Side-chain substitutions in a minibinder against a DUF2087 protein

The target was the DUF2087 domain-containing protein of Lactobacillus amylovorus.

Target sequence: MNIDNFFKNGKLIVIPRKKKAKEELFHILASKFQYDKSYNEKEVNNILVKTYDDYALLRRYLVDTGYLKRDLYGKHYWRIKKSK

Starting binder sequence: DRILKYIKKIIKFFDNEEEKKEVKKFFNKILDAYEKGDDEKYDDAVIELADFVYDHAGEHFEEILPYLRRIYDLLDDSPDEEEIREIKKRLRN

Computed backbone of the complex, before any changes:
């Protein structure tokens, strides 16, 4: 199943249920962020909203899966290099 | 309940009875896969519905997309078995 099938006009229709497709989605979303750069929450939201209207949901998934980290109060976000 | 409400809103965007029938068929596929816990078939059916809506709703696609997303979000909240069964029953009619 090609992850592109979940997109129409660059917008995500649904977050996939299948684990492999979901992980591929999060990898693609993470690739929109630069390494070695600090983002505030508004900047993260502005990047993600282009893909999905519930950008807060996407942001939570990226933090929970370890593609992004955030500080204790959510003021700063960083892209994490995932080796596997 | 709320899932059926959004399905009905989506169906109203189509004037053609055959298109309404196809939309109902795709939702039944999605709900069947949901009940079986078959994530691959669920994702396939969601894609099929999205393709159909994109191809047949024309300018209304952008209006329908939020309702589709709400339905999927509600399904992720694990509605009870009776609610799903009732929705499927009403879609057959």
């Amino acid at each position: 199943m090609n992850i592109d099938n979940f997109f129409k006009n660059g917008k995500l229709i649904v977050i996939p249920r299948k684990k492999k497709a979901k992980e591929e989605l999060f990898h693609i979303l993470a690739s929109k962020f630069q390494y070695d750069k600090s983002y505030n929450e508004k900047e993260v939201n502005n990047i993600l909203v282009k893909t999905y209207d519930d950008y807060a949901l996407l942001r939570r998934y990226l933090v929970d899966t370890g593609y992004l980290k955030r500080d204790l109060y959510g003021k700063h976000y960083w892209r994490i290099k995932k080796s596997k | 309940d709320r899932i059926l409400k959004y399905i009905k809103k989506i169906i109203k965007f189509f004037d053609n009875e055959e298109e309404k029938k196809e939309v109902k068929k795709f939702f039944n596929k999605i709900l069947d896969a949901y009940e079986k816990g078959d994530d691959e078939k669920y994702d396939d059916a969601v894609i099929e519905l999205a393709d159909f809506v994109y191809d047949h709703a024309g300018e209304h696609f952008e209006e329908i997309l939020p309702y589709l997303r709400r339905i999927y979000d509600l399904l992720d909240d694990s509605p009870d078995e009776e609610e799903i069964r009732e929705i499927k029953k009403r879609l057959r009619n």

All structures and effects on binding described here were computed predictions, not laboratory measurements.

The first trial put glutamine in place of the binder's Arg69 and phenylalanine in place of Tyr72, both in helix 4. Arg69 had hydrogen-bonded to the target's Leu12 backbone, rested against Tyr52 and formed a salt bridge with Asp53, while Tyr72 had touched Val14. Predicted binding was essentially unchanged, so the starting sequence remained the working design. Gln69 kept the Leu12 and Tyr52 contacts, and Phe72 additionally reached the target's Ile13, perhaps offsetting the lost salt bridge.

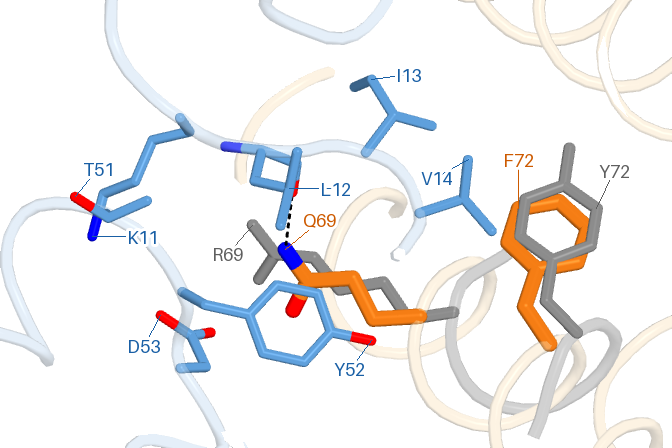
Gln69 and Phe72 (orange) replacing Arg69 and Tyr72 (gray), near target Leu12, Ile13, Val14, Tyr52 and Asp53 (blue). Throughout, dashed lines are the polar contacts of just the one model drawn; the discussion ignores those that don't recur across predictions.

Trial 2 combined phenylalanine in place of Tyr72 with serine in place of Asp51, a helix 3 residue salt-bridged to the target's Lys8. The modelled interface deteriorated. Phe72 still touched target Val14, but Ser51 offered Lys8 only a hydrogen bond. Serine may have been too short to be a good partner, although its effect was not isolated.

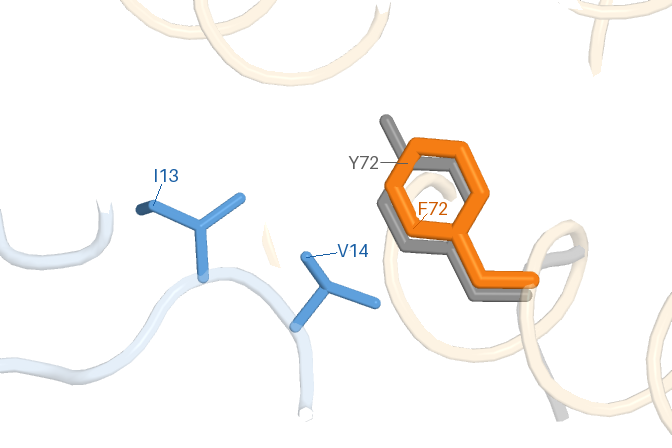
Phenylalanine in place of Tyr72, beside target Ile13 and Val14.

In trial 3, histidine took the place of Glu62 in helix 4, which had paired with the target's Lys11. The result was a predicted loss. His62 found no lasting partner, and the backbone of binder Leu75 lost its hydrogen bond to target Arg17. The Lys11 salt bridge had also vanished in trial 1 without net cost, so the wider disturbance may have mattered more.

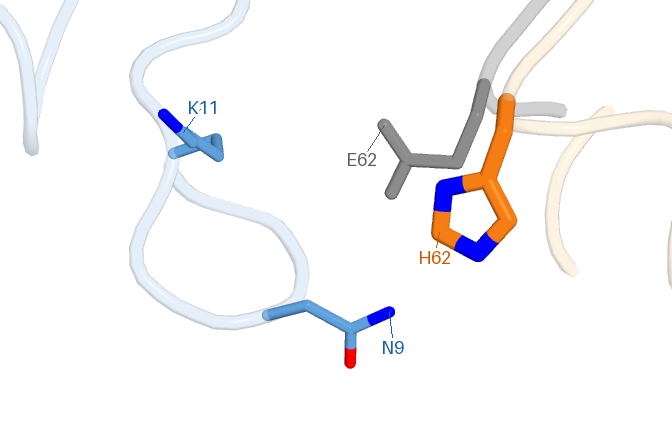
Histidine in place of Glu62, near target Asn9 and Lys11.

Trial 4 placed aspartate at Glu86, a helix 5 position with no regular contact with the target. The modelled interface neither improved nor deteriorated. Asp86 likewise stayed clear of the target, and the bridge from binder Glu62 to target Lys11 again proved dispensable.

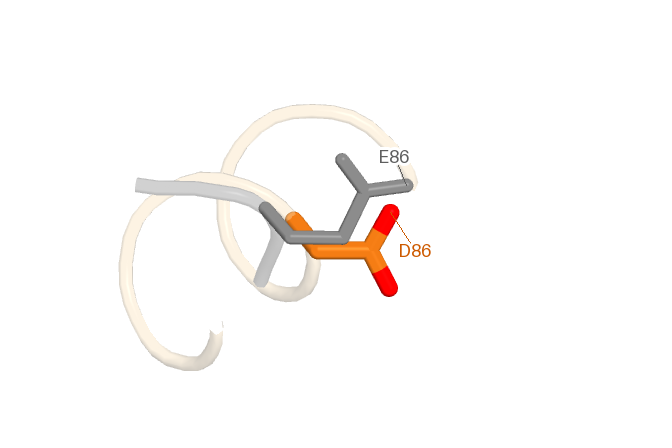
Aspartate in place of Glu86, with no target residue nearby.

Trial 5 put asparagine in place of Asp51 and aspartate in place of Glu62, the respective partners of the target's Lys8 and Lys11. Predicted stability stayed about level. Asn51 hydrogen-bonded to Lys8, while Asp62 only grazed Lys11. A neutral polar group at position 51 could evidently suffice, at least in this combination.

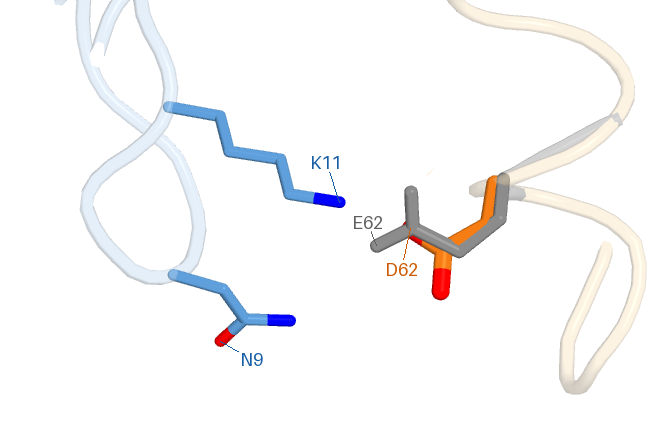
Aspartate in place of Glu62, near target Asn9 and Lys11.

Asparagine replaced Asp51 again in trial 6, now with methionine in place of Ile47, which had nestled against the target's Met1, Asn5 and Phe6 from helix 3. The pair was predicted to destabilize the complex severely, and no reliable binding arrangement emerged. Because Asn51 had been tolerated before, methionine was the likelier cause: its flexible chain may have fitted poorly where the branched isoleucine had sat.

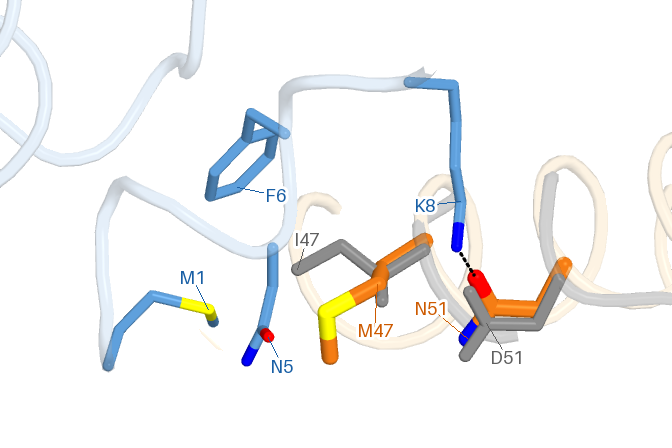
Methionine and asparagine in place of Ile47 and Asp51, with target Met1, Asn5, Phe6 and Lys8.

Trial 7 altered helix 3 with arginine in place of Asp39, glutamate in place of Asp44 and phenylalanine in place of Tyr54. On the target, Asp39 had touched Arg17, Asp44 had touched Met1, and Tyr54 had lain against Lys8 while hydrogen-bonding to Asn9. A large predicted loss followed, leaving the binder's placement uncertain. Repulsion between Arg39 and the target's Arg17 was plausible, but was not tested separately.

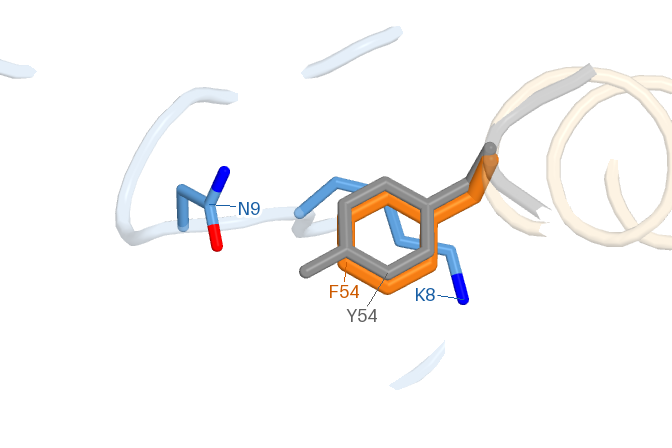
Phenylalanine in place of Tyr54, overlaid on the earlier pose beside target Lys8 and Asn9.

Trial 8 introduced isoleucine in place of Tyr42, threonine in place of Val46 and glutamine in place of Arg69. The first two, in helix 3, had leaned on the target's Arg17 and Val14, respectively, and Arg69 had bridged to Asp53. Together the substitutions were predicted to destabilize the complex. Ile42 and Thr46 scarcely reached the target, while Gln69 hydrogen-bonded to its Tyr52 and Ile15 backbone. Looser packing along helix 3 may have outweighed those new bonds.

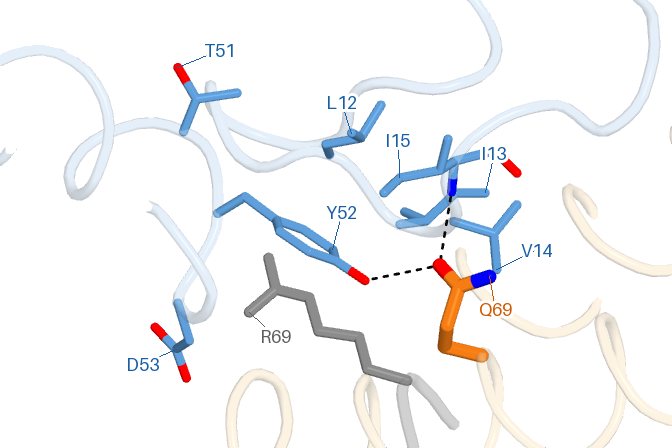
Glutamine in place of Arg69, near target Val14, Ile15 and Tyr52.

In trial 9, lysine stood in place of His60, a helix 4 residue without a steady target partner. There was no appreciable predicted gain or loss. Lys60 did not engage the target either, which probably explained the indifference.

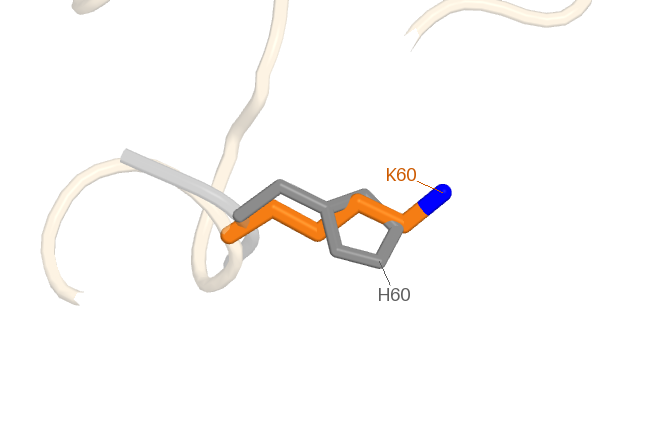
Lysine in place of His60, with no target residue close by.

Trial 10 put glycine in place of Asp39, which had touched target Arg17, and aspartate in place of Arg69, the partner of target Leu12, Tyr52 and Asp53. Predicted binding held roughly steady, although the binder shifted. Gly39 only brushed the target's Lys18, and Asp69 hydrogen-bonded to its Tyr52 and touched Leu57, close to the like-charged Asp54. New contacts, including a salt bridge from binder Asp55 to target Lys8, may have compensated. The working design was still the starting sequence.

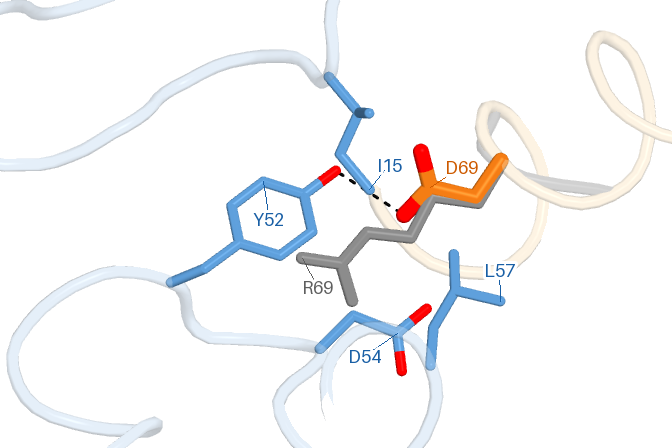
Aspartate in place of Arg69 near target Tyr52, Asp54 and Leu57, with the old binder overlaid on the new pose.

Trial 11 brought methionine in place of Tyr42, isoleucine in place of Phe61 and leucine in place of Asp76. Tyr42 had rested on the target's Arg17; in helix 4, Phe61 had touched its Lys8 and Asp76 had formed a salt bridge with Arg17. The modelled interface improved, and all three substitutions entered the working design. Met42 and Leu76 both lay against Arg17, which now paired with binder Asp39, while Ile61 made no lasting contact. Arginine may have been well served by nonpolar neighbors along its chain and an acid at its tip, though no single substitution could be credited.

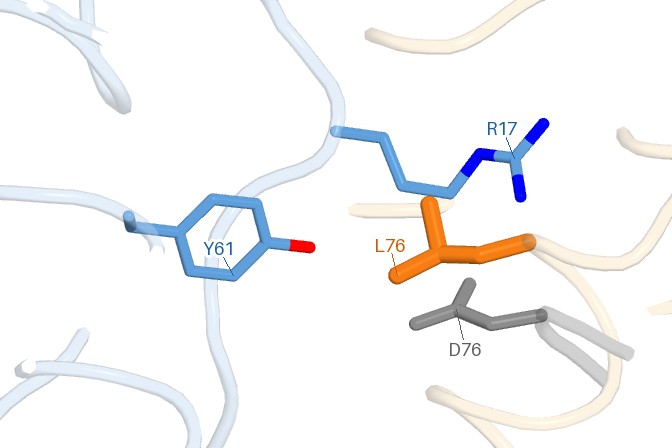
Leucine in place of Asp76, with the target's Arg17 and Tyr61.

Trial 12 tested phenylalanine in place of Tyr54 alone. By now the tyrosine touched target Lys8 but no longer bonded to Asn9. The substitution gave a predicted gain and was carried forward. Phe54 kept the Lys8 contact, and binder Leu65 settled back against target Ile13. Removing a hydroxyl with no target partner may have lowered the cost of burying the ring, and the result suggested that trial 7 had suffered from its other substitutions or its different background.

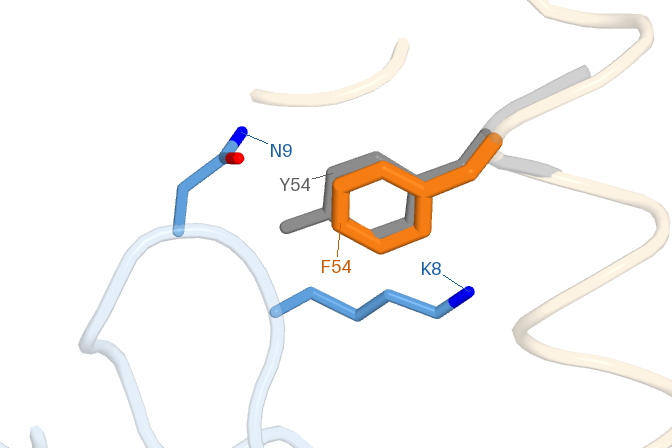
Phenylalanine in place of Tyr54, beside target Lys8 and Asn9.

In trial 13, alanines replaced Pro66 and Leu68 in helix 4. The proline had only skimmed the target's Asp53, and the leucine its Ile13 and Val14. The modelled interface deteriorated sharply, with no dependable pose. Such light contacts did not explain the loss; these residues may instead have shaped or supported the helix.

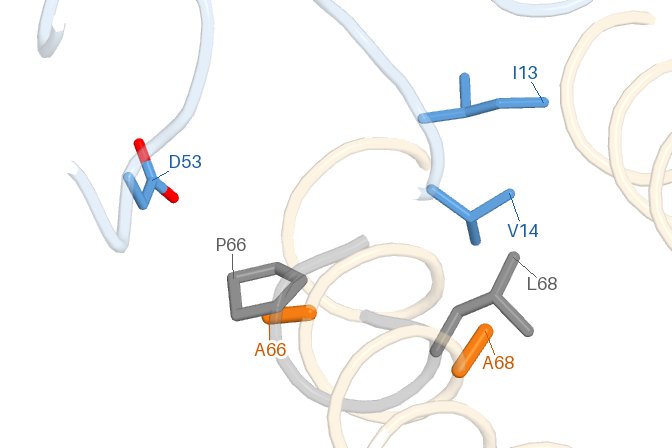
Alanines in place of Pro66 and Leu68, near target Ile13, Val14 and Asp53.

Trial 14 put histidine in place of Arg69, phenylalanine in place of Tyr72 and glutamate in place of Asp73. On the target, Arg69 had held the Leu12 and Ile13 backbone, Tyr52 and Asp53; Tyr72 had covered Val14 and Arg17; and Asp73 had bonded to Tyr52 and touched Leu57. The predicted loss was large. His69 preserved the backbone bonds but traded the Asp53 salt bridge for a hydrogen bond, Phe72 lost Arg17, and Glu73 lost its partners while staying near the target's negative Asp54. These setbacks probably added up.

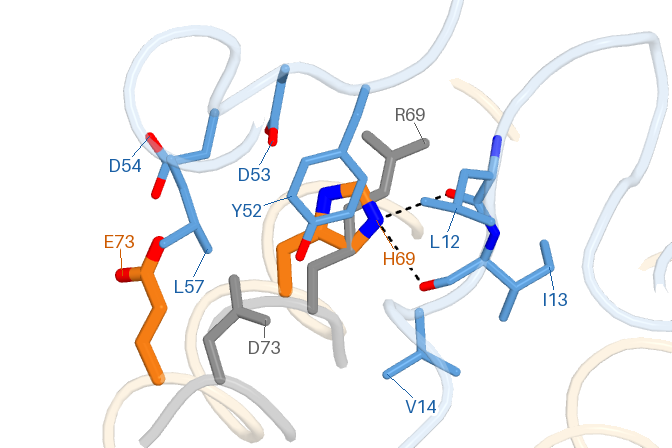
Histidine and glutamate in place of Arg69 and Asp73, near target Leu12, Ile13, Tyr52, Asp53 and Asp54.

Trial 15 set tyrosine in place of Glu40, a helix 3 residue then salt-bridged to the target's Lys18. This was predicted to destabilize the complex greatly. The binder moved, and Tyr40 met the target's Leu57, Arg60, Tyr61 and Asp64, while binder Met42 lost its packing against target Arg17 and Asp43 its bond to that residue's backbone. The ring's new contacts apparently could not repay the loosened hold on this loop.

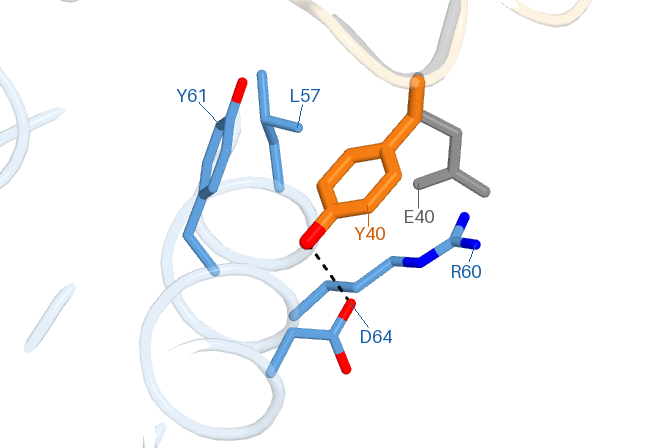
Tyrosine in place of Glu40 near target Leu57, Arg60, Tyr61 and Asp64, with the old binder overlaid on the new pose.

Trial 16 put tyrosine in place of Ile61 and aspartate in place of Glu62, neither of which then had a stable target contact. The pair was predicted to stabilize the complex and joined the working design. The binder's Tyr61 lay against target Lys8, and Asp62 formed a salt bridge with Lys11. Since Asp62 had hardly reached Lys11 in trial 5, its contribution probably depended on its surroundings.

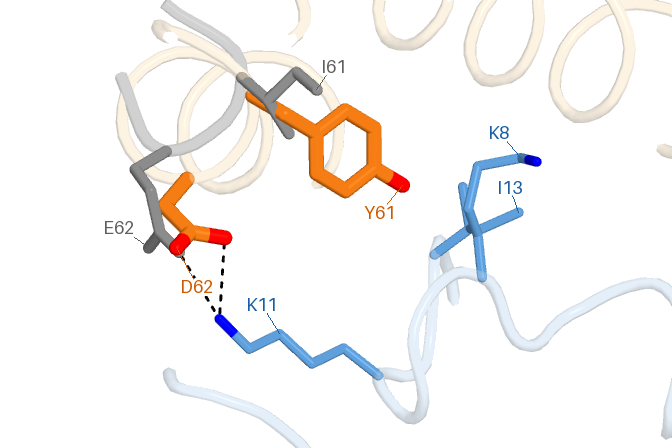
Tyrosine and aspartate in place of Ile61 and Glu62, with target Lys8, Lys11 and Ile13.

In trial 17, the sole substitution was glutamine in place of Arg69, which still held the target's Leu12 and Ile13 backbone, Tyr52 and Asp53. A large predicted loss resulted, and the binder could not be placed reliably. Glutamine had been tolerated alongside Phe72 in trial 1, so the need for arginine's reach and charge seemed to depend on the rest of the binder.

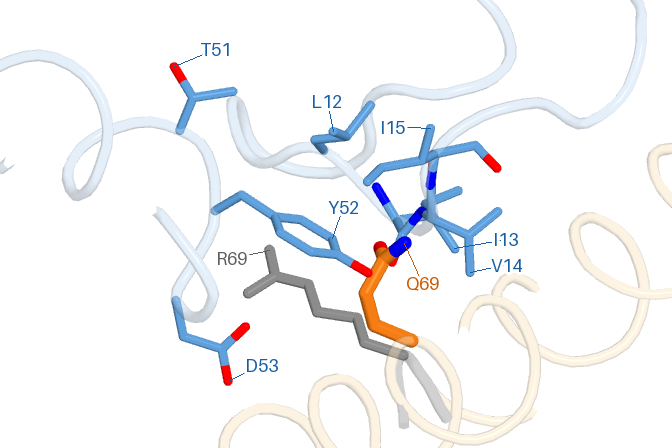
Glutamine in place of Arg69, overlaid on the earlier pose near target Leu12, Ile13, Tyr52 and Asp53.

The best design was therefore that of trial 16, carrying Met42, Phe54, Tyr61, Asp62 and Leu76. Its interface was confidently modelled and represented a large predicted gain over the start.

Final binder sequence: DRILKYIKKIIKFFDNEEEKKEVKKFFNKILDAYEKGDDEKMDDAVIELADFVFDHAGEHYDEILPYLRRIYDLLLDSPDEEEIREIKKRLRN

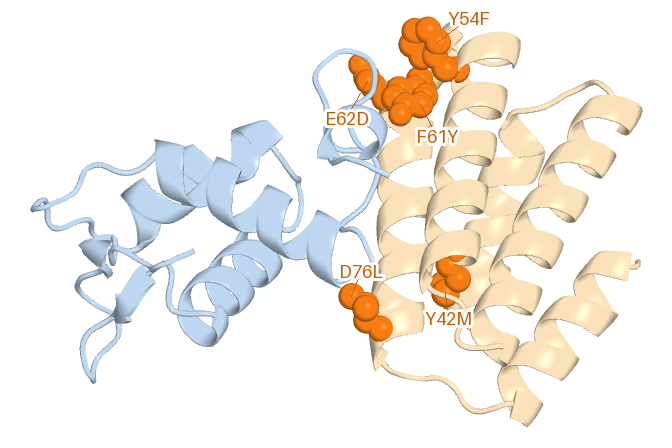
The final complex, with the target pale blue, the binder pale orange and the substituted side chains as orange spheres.

Overall, the predictions favored a binder whose helices 3 and 4 followed the target from Phe6 to Lys18. The target's Arg17 was best accommodated by nonpolar Met42 and Leu76, aromatic Tyr72 and acidic Asp39, with binder Asp43 bonding to the Arg17 and Lys18 backbone. The binder's aliphatic Val46, Ile47, Ala50 and Leu65 covered target Phe6, Ile13 and Val14. The target's Lys8 suited aromatic rings at binder positions 54 and 61 beside Asp51, and its Lys11 accepted a less essential acid at 62. In the best design, position 69 called for arginine, linking the target's backbone to its Asp53.

The predictions disfavored tyrosine at binder position 40, histidine at 62 and, in the best design, glutamine at 69. On the evidence of combined substitutions only, they also argued against arginine at 39, isoleucine at 42 with threonine at 46, methionine at 47, serine at 51, alanines at 66 and 68, and histidine at 69 with phenylalanine at 72 and glutamate at 73.